Target, Phylloplanin: MASKTLLLGVFILAFAGEFSVRAQLLGLGLVHINGTVHCSTGAPTAATPVFANAGVELRCGSGVVSRTTTNSNGVFDMTLGLVPSLLSTLLNDCKAAVSAPLSSCDATLPTGGMLQSPLELLSSAGGLLGLLNVVTSGFFLVN

Starting minibinder: LSEEEREMIRMRIASLRGIVEDQREILSDLRNNDPGATQAIRFVELNIQGLQMLIAALEDLLN

Computed backbone of the complex, before any changes:
Amino acid sequence: MASKTLLLGVFILAFAGEFSVRAQLLGLGLVHINGTVHCSTGAPTAATPVFANAGVELRCGSGVVSRTTTNSNGVFDMTLGLVPSLLSTLLNDCKAAVSAPLSSCDATLPTGGMLQSPLELLSSAGGLLGLLNVVTSGFFLVN
Amino acid sequence: LSEEEREMIRMRIASLRGIVEDQREILSDLRNNDPGATQAIRFVELNIQGLQMLIAALEDLLN
């Protein structure tokens, strides 16, 4: 039987070239905004529960320009079509906001306010997939 | 351009057209239900315009 390591190495090299070109074309005009929401007014600890199945909105000023939902692990991934000239506007003028009150995941937490997080661009956003990757920098309850 | 590259560009154009339609729905919702959200409306308007210019540029590569 031929060495699986040698065959895998040749296979990876061949697909890496094709995958890189295809990934660049697939990523043109797209931004991924991702993060995790916890049932907390601020920075979570390891014991802090996630905020599952919560609506997450991208707000630029007061208006909602995109929506998604956290999964059962409190994780969301929002794909946004975005021209490159608007990237700085996105990072500076927009925030992720949780559309559900904290009291819905923990009745001892406030009913008012809104969890919000600034956005930041990951360095090397043009990595293997050629996609812009934006992350939430930290959710805090804003009144 | 190879035929493989041309097909990738066609797929990208189709994806971008879908994104433009999604942005138009969001823009309509803002205008109807949150017209005071002028910053968000302007953002979506500029994004639609830019995406349409990108589509046109890609179409030019195919012709």

Binding was never measured; all structures and outcomes here are computed predictions.

The first mutant, A40Y+L54Q, was predicted to be far worse than its parent, the starting design. In the binder's second helix, A40 had sat against target G63 and made a backbone-to-backbone hydrogen bond with target C60, while binder L54 had touched target L28. The mutant could not be placed reliably on the target. A tyrosine may not fit where two backbones approach so closely, although the loss of hydrophobic leucine could also have mattered.

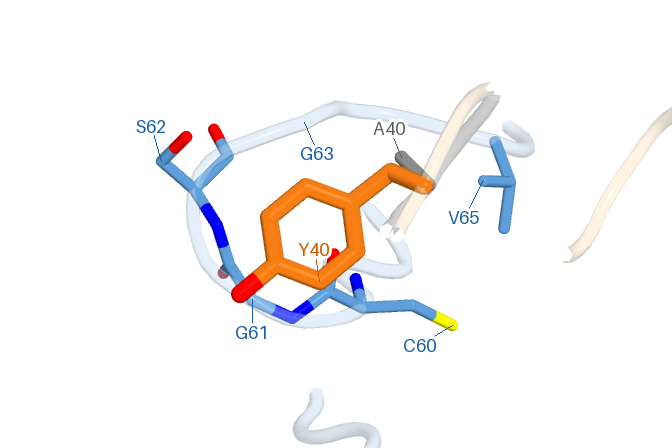
A40Y overlaid on the parent's pose near target C60, G63 and V65, with the old side chain gray, the new one orange and target residues blue. Throughout, dashed lines are the polar contacts of just the one model drawn; the text follows the consensus of the predictions, so the two can differ.

The L30K mutant was predicted to bind less tightly than the parent. Binder L30, in the first helix, had rested on target G63. Lysine kept that contact, reached target V64 and hydrogen-bonded to its backbone. However, the binder shifted, and its M8, R12 and I19 lost contacts with target R22, L25 and L30, respectively. The local gain apparently did not repay the losses along the helix.

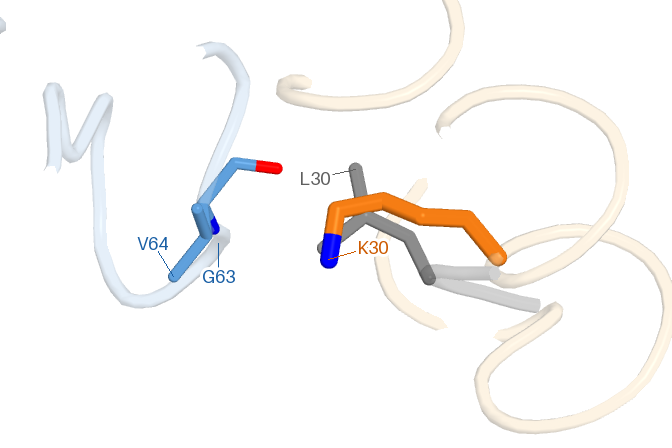
L30K beside target G63 and V64.

Between L16F+L51F and the parent, the predicted advantage went to the mutant. In the first helix, binder L16 had only grazed target L28, whereas F16 packed against it. In the second, binder L51 had touched target V83, whereas F51 spread across target G29, G81, L82 and V83. Glycines leave their backbone exposed, offering a plausible resting place for a flat ring. Despite some lost contacts elsewhere, this mutant became the parent.

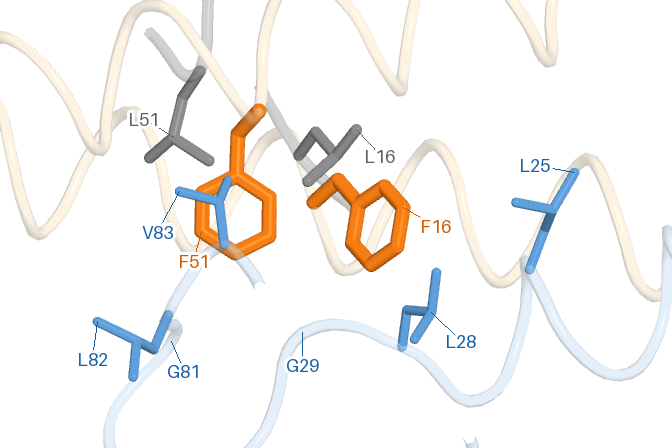
L16F+L51F with target L28, G29, G81, L82 and V83.

With R12W+I26F, computed binding came out far weaker than for the parent. Both positions lay in the binder's first helix, where R12 had touched target L26 and hydrogen-bonded to its backbone, and I26 had leaned on target V65. No dependable binding arrangement emerged. Either aromatic side chain might have been too bulky for its site.

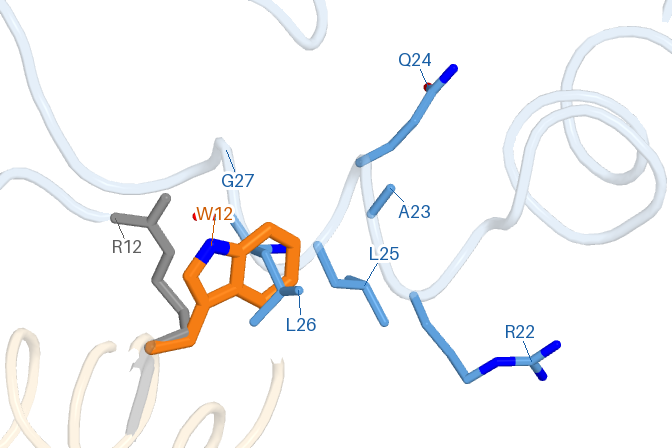
R12W overlaid on the parent's pose near target R22, L25 and L26.

What R12Y+I26F produced was far weaker predicted binding than the parent's. Again the binder had no convincing placement, so nothing could be said about what replaced its contacts with target L26 and V65. The shared I26F was a natural suspect, but both mutants also put a ring at binder position 12, leaving the cause unresolved.

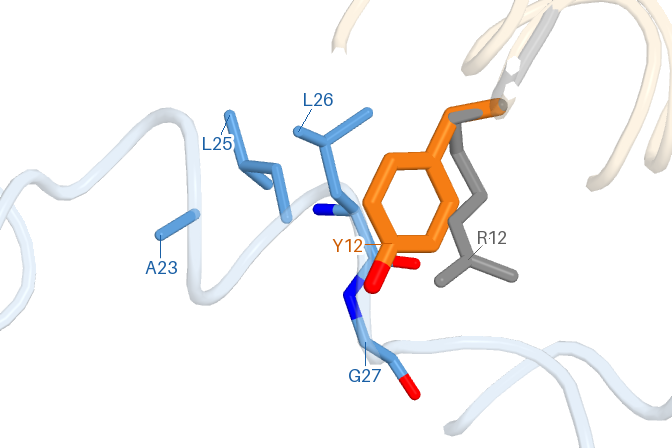
R12Y overlaid on the parent's pose near target A23, L25 and L26.

Against the parent, F16L+F51I was predicted to be worse. Binder L16 scarcely reached target L28, and I51 retained only target G81 from the patch that phenylalanine had covered. Gains elsewhere, including a hydrogen bond from binder Q39 to target D93, did not compensate. A branched side chain probably covered this surface less well than a ring, though position 16 had changed too.

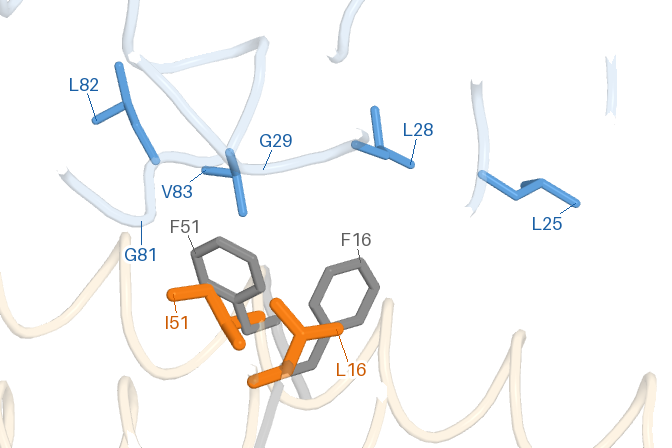
F16L+F51I with target L28, G29, G81, L82 and V83.

The F16L+Q23N mutant was modelled as binding less tightly than the parent. Leucine at binder position 16 gave up the packing on target L28. Further along the first helix, Q23 had brushed target L80, and the shorter N23 brushed target V65 instead. Such faint contacts did little to show how the penalty was shared between the mutations.

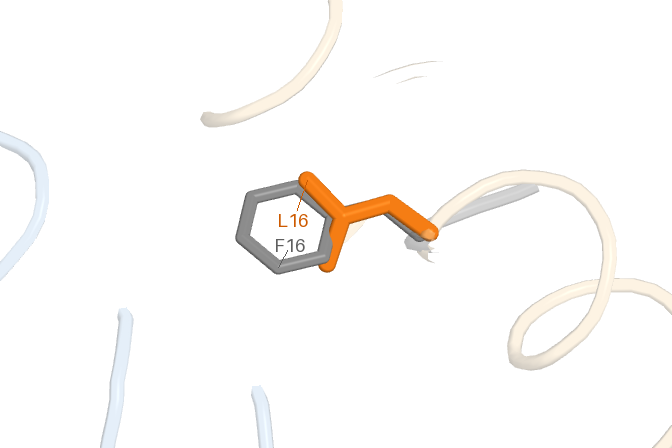
F16L, with the parent overlaid on the new pose and no target residue close enough to draw.

Comparing L1E+L30F with the parent, the predicted advantage lay with the parent. At the binder's N terminus, glutamate lost leucine's contact with target R22. Binder F30 added target V64 to the existing G63 contact, but the pose moved, separating binder R12 from target L26 and binder I19 from target G81. As with lysine, reaching V64 came with losses elsewhere on the first helix.

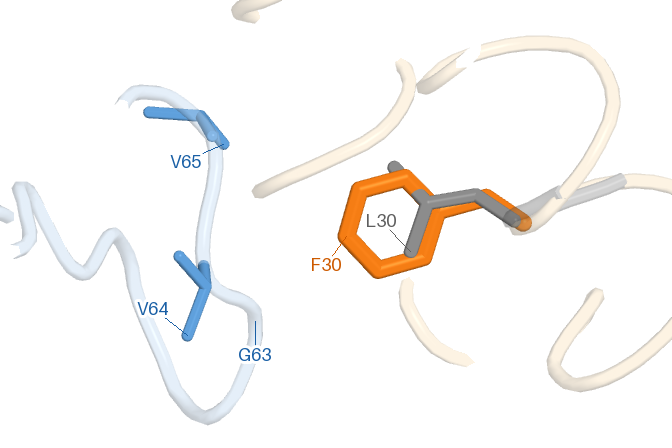
L30F near target G63, V64 and V65, with the parent overlaid on the new pose.

With F16V, predicted binding came out about equal to the parent's, and the parent was kept. Valine made no lasting contact with the target, so the ring's packing on target L28 appeared dispensable. By inference, position 51 had mattered more in the earlier paired changes, and Q23N might have carried a cost, although valine was an imperfect stand-in for leucine.

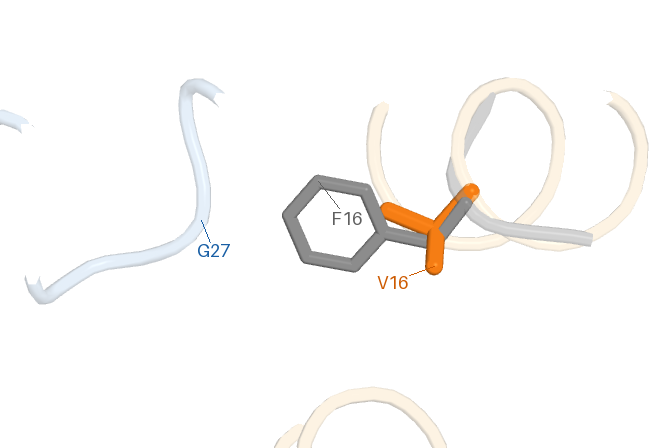
F16V near target G27, with the parent overlaid on the new pose.

What M8W+L30N produced was weaker computed binding. In the binder's first helix, M8 had touched target L26, whereas W8 lay against target F15 and F19. Binder N30 traded packing on target G63 for a hydrogen bond to the target's V64 backbone. The binder moved, and its R12 and I19 lost their hold on target L26 and G81. Every mutant at binder position 30 had shifted, suggesting that leucine there helped preserve the pose.

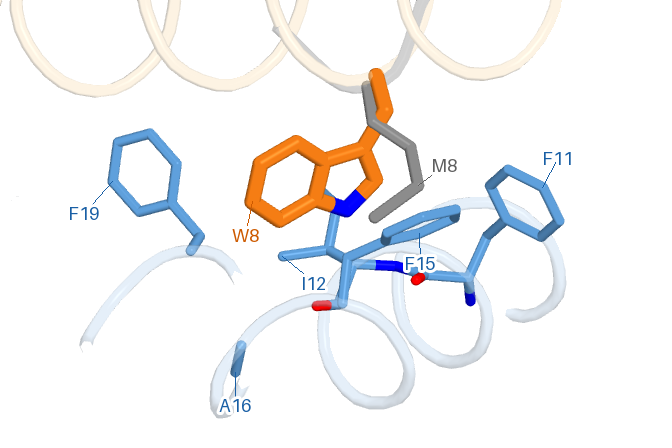
M8W near target F11, F15 and F19, with the parent overlaid on the new pose.

Against the parent, R12I+Q52E was predicted to be better, and both mutations were carried forward. Binder I12 exchanged arginine's backbone hydrogen bond and packing at target L26 for packing on target L25 and L28, while binder I19 regained target L30. An aliphatic side chain plausibly suited this leucine-rich stretch. Binder position 52, in the second helix, had no persistent contact before or after, but a contribution from its new charge could not be excluded.

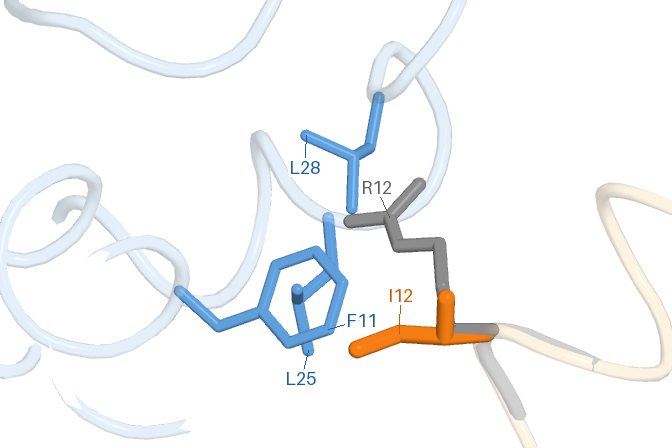
R12I near target F11, L25 and L28, with the previous parent overlaid on the new pose.

The F51L mutant was predicted to bind far less tightly than the new parent. Leucine held on to target V83 alone, losing G29, G81 and L82, and the binder changed position. This single mutation isolated the importance of binder F51. Its ring probably anchored the helix by bridging two target segments that are distant in sequence.

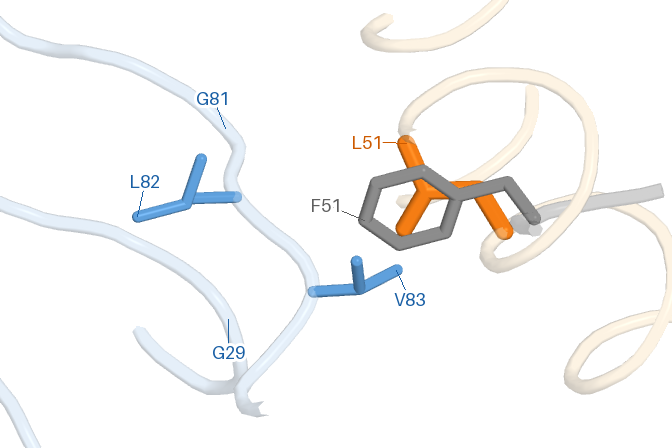
F51L with target G29, G81, L82 and V83.

Between A37E+N47F and the parent, the predicted advantage went to the parent by a wide margin. Binder A37, in the loop between the helices, had only skimmed target S62 and G63. Binder N47, in the second helix, had hydrogen-bonded to the backbone of target G81 and V83 and touched target L82 and L86. The mutant had no trustworthy pose. Phenylalanine cannot supply an amide's hydrogen bonds, which was a likely cause, though A37E was not tested separately.

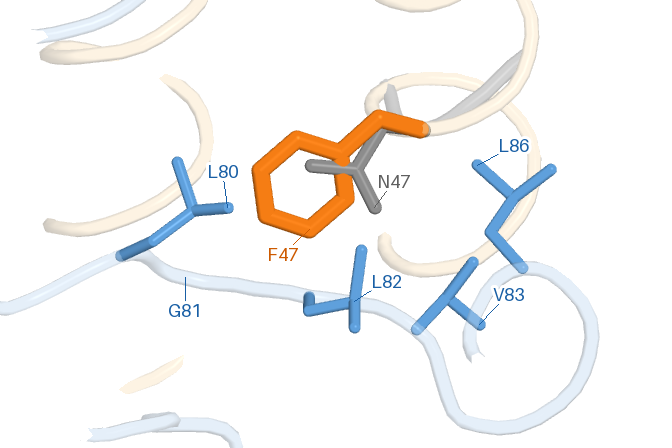
N47F overlaid on the parent's pose near target G81, L82, V83 and L86.

With F16Y+F43V, modelled binding came out weaker than for the parent. In the second helix, binder F43 had nestled among target C60, L82, L86, T89 and L90, whereas the smaller valine reached only target C60 and V65. Binder Y16 left target L28 and just grazed target L30, and the pose shifted. Underfilling the largely hydrophobic site around binder position 43 seemed the likelier explanation, given the earlier tolerance of F16V.

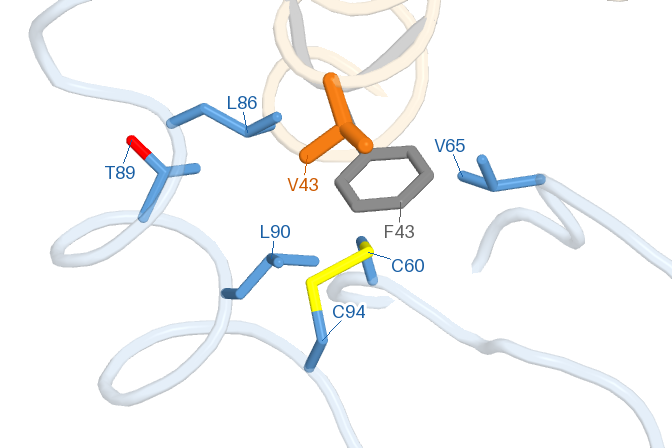
F43V near target C60, V65, L86, T89 and L90, with the parent overlaid on the new pose.

What M53Q produced was tighter predicted binding, and this mutant became the parent. Neither methionine nor glutamine at this position in the binder's second helix made a sustained contact with the target. Polar side chains generally suit exposed helix surfaces, but the contacts did not explain the gain.

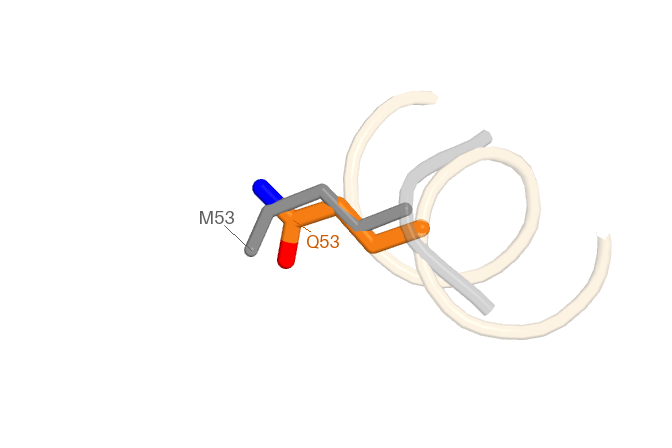
M53Q, with no target residue close enough to draw.

Against that parent, A40E+F43K was predicted to be far worse. Glutamate replaced the binder's small alanine beside target C60 and G63, and lysine replaced the ring that had met target L82, L86 and L90. No reliable complex emerged. Burying a charge means stripping away its water, so either mutation could have been costly at these close-packed sites.

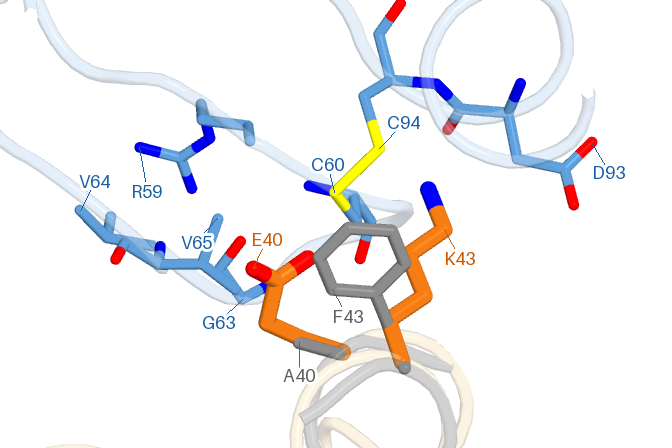
A40E+F43K overlaid on the parent's pose near target C60, G63, V65 and D93.

The L46E mutant was expected to bind about as tightly as the parent and was not carried forward. Like leucine, glutamate at this position in the binder's second helix lay against target L86. Its methylene groups may have preserved the packing while its charged tip stayed in water, as often happens at the rim of an interface.

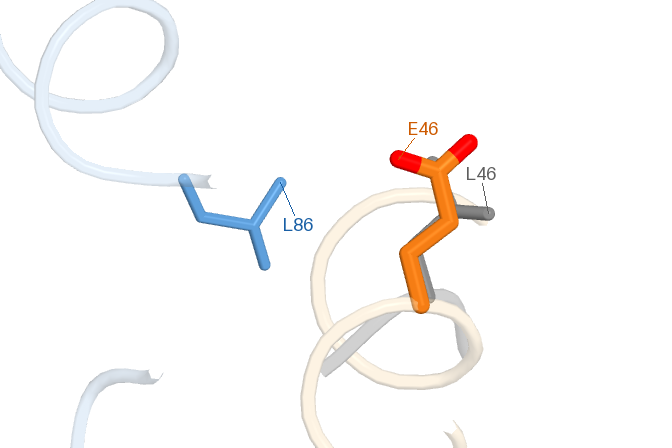
L46E beside target L86.

Comparing F16H+A40R with the parent, the predicted advantage lay heavily with the parent. Binder F16 had touched target L28, and binder A40 had fitted against target C60 and G63; the mutant's own contacts could not be assigned with confidence. Tyrosine, glutamate and arginine at position 40 had now all accompanied large losses. Their differing chemistry pointed to size as the common problem, although each came with a second mutation.

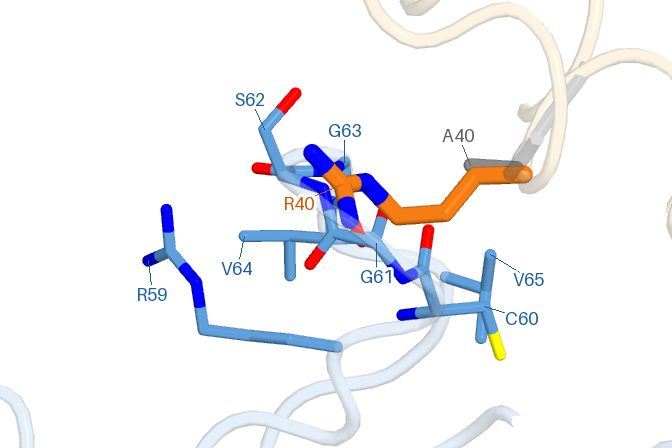
A40R overlaid on the parent's pose near target R59, C60, G63 and V65.

With F16V+N47Y, predicted binding came out far weaker than for the parent, and the binder's placement was uncertain. F16V alone had changed little in an earlier parent, which implicated N47Y. Binder N47 had hydrogen-bonded to the backbone of target G81 and V83. Tyrosine carries its hydroxyl beyond a bulky ring and, like phenylalanine, probably could not reproduce the fit of that compact amide.

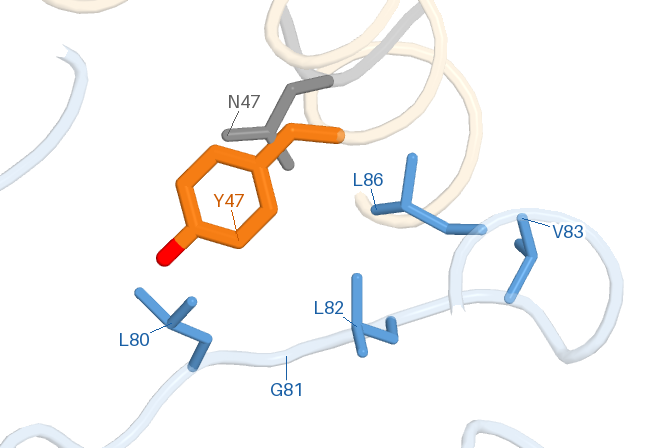
N47Y near target G81, L82, V83 and L86.

The best design overall carried R12I+L16F+L51F+Q52E+M53Q. It was predicted to be far better than the starting design, and its interface was modelled with confidence.

Final sequence: LSEEEREMIRMIIASFRGIVEDQREILSDLRNNDPGATQAIRFVELNIQGFEQLIAALEDLLN

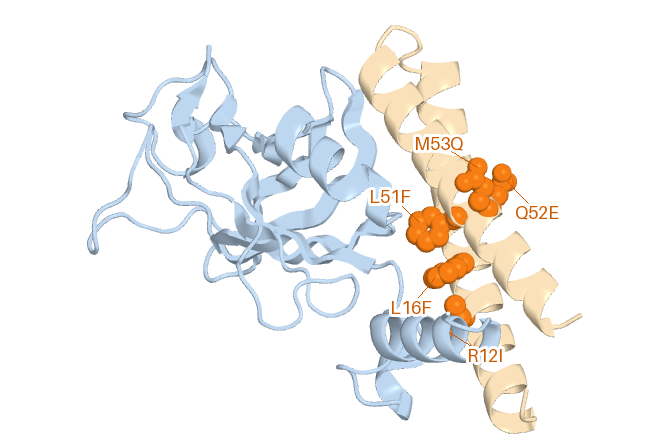
The whole final complex, with the target pale blue, the binder pale orange and the side chains that differ from the start as orange spheres.

The predictions favored a binder anchored through its second helix. The clearest case was phenylalanine at binder position 51, spanning target G29, G81, L82 and V83. Paired mutations also supported keeping asparagine at 47 for the backbone of target G81 and V83, a large hydrophobic ring at 43 for target L82, L86 and L90, and a small alanine at 40, where the binder's backbone met target C60.

On the binder's first helix, the favored design used aliphatic side chains: I12 against target L28, I19 against target G29, L30 and G81, and I26 against target V65. There was more freedom at binder positions 16 and 46, which tolerated valine and glutamate, respectively, and polar residues were accommodated at 52 and 53, away from the contacts. The predictions argued against shrinking binder F51 or replacing binder L30 and, less directly, against bulk at 40, a small or charged residue at 43, aromatics at 47, and rings at 12 and 26 together.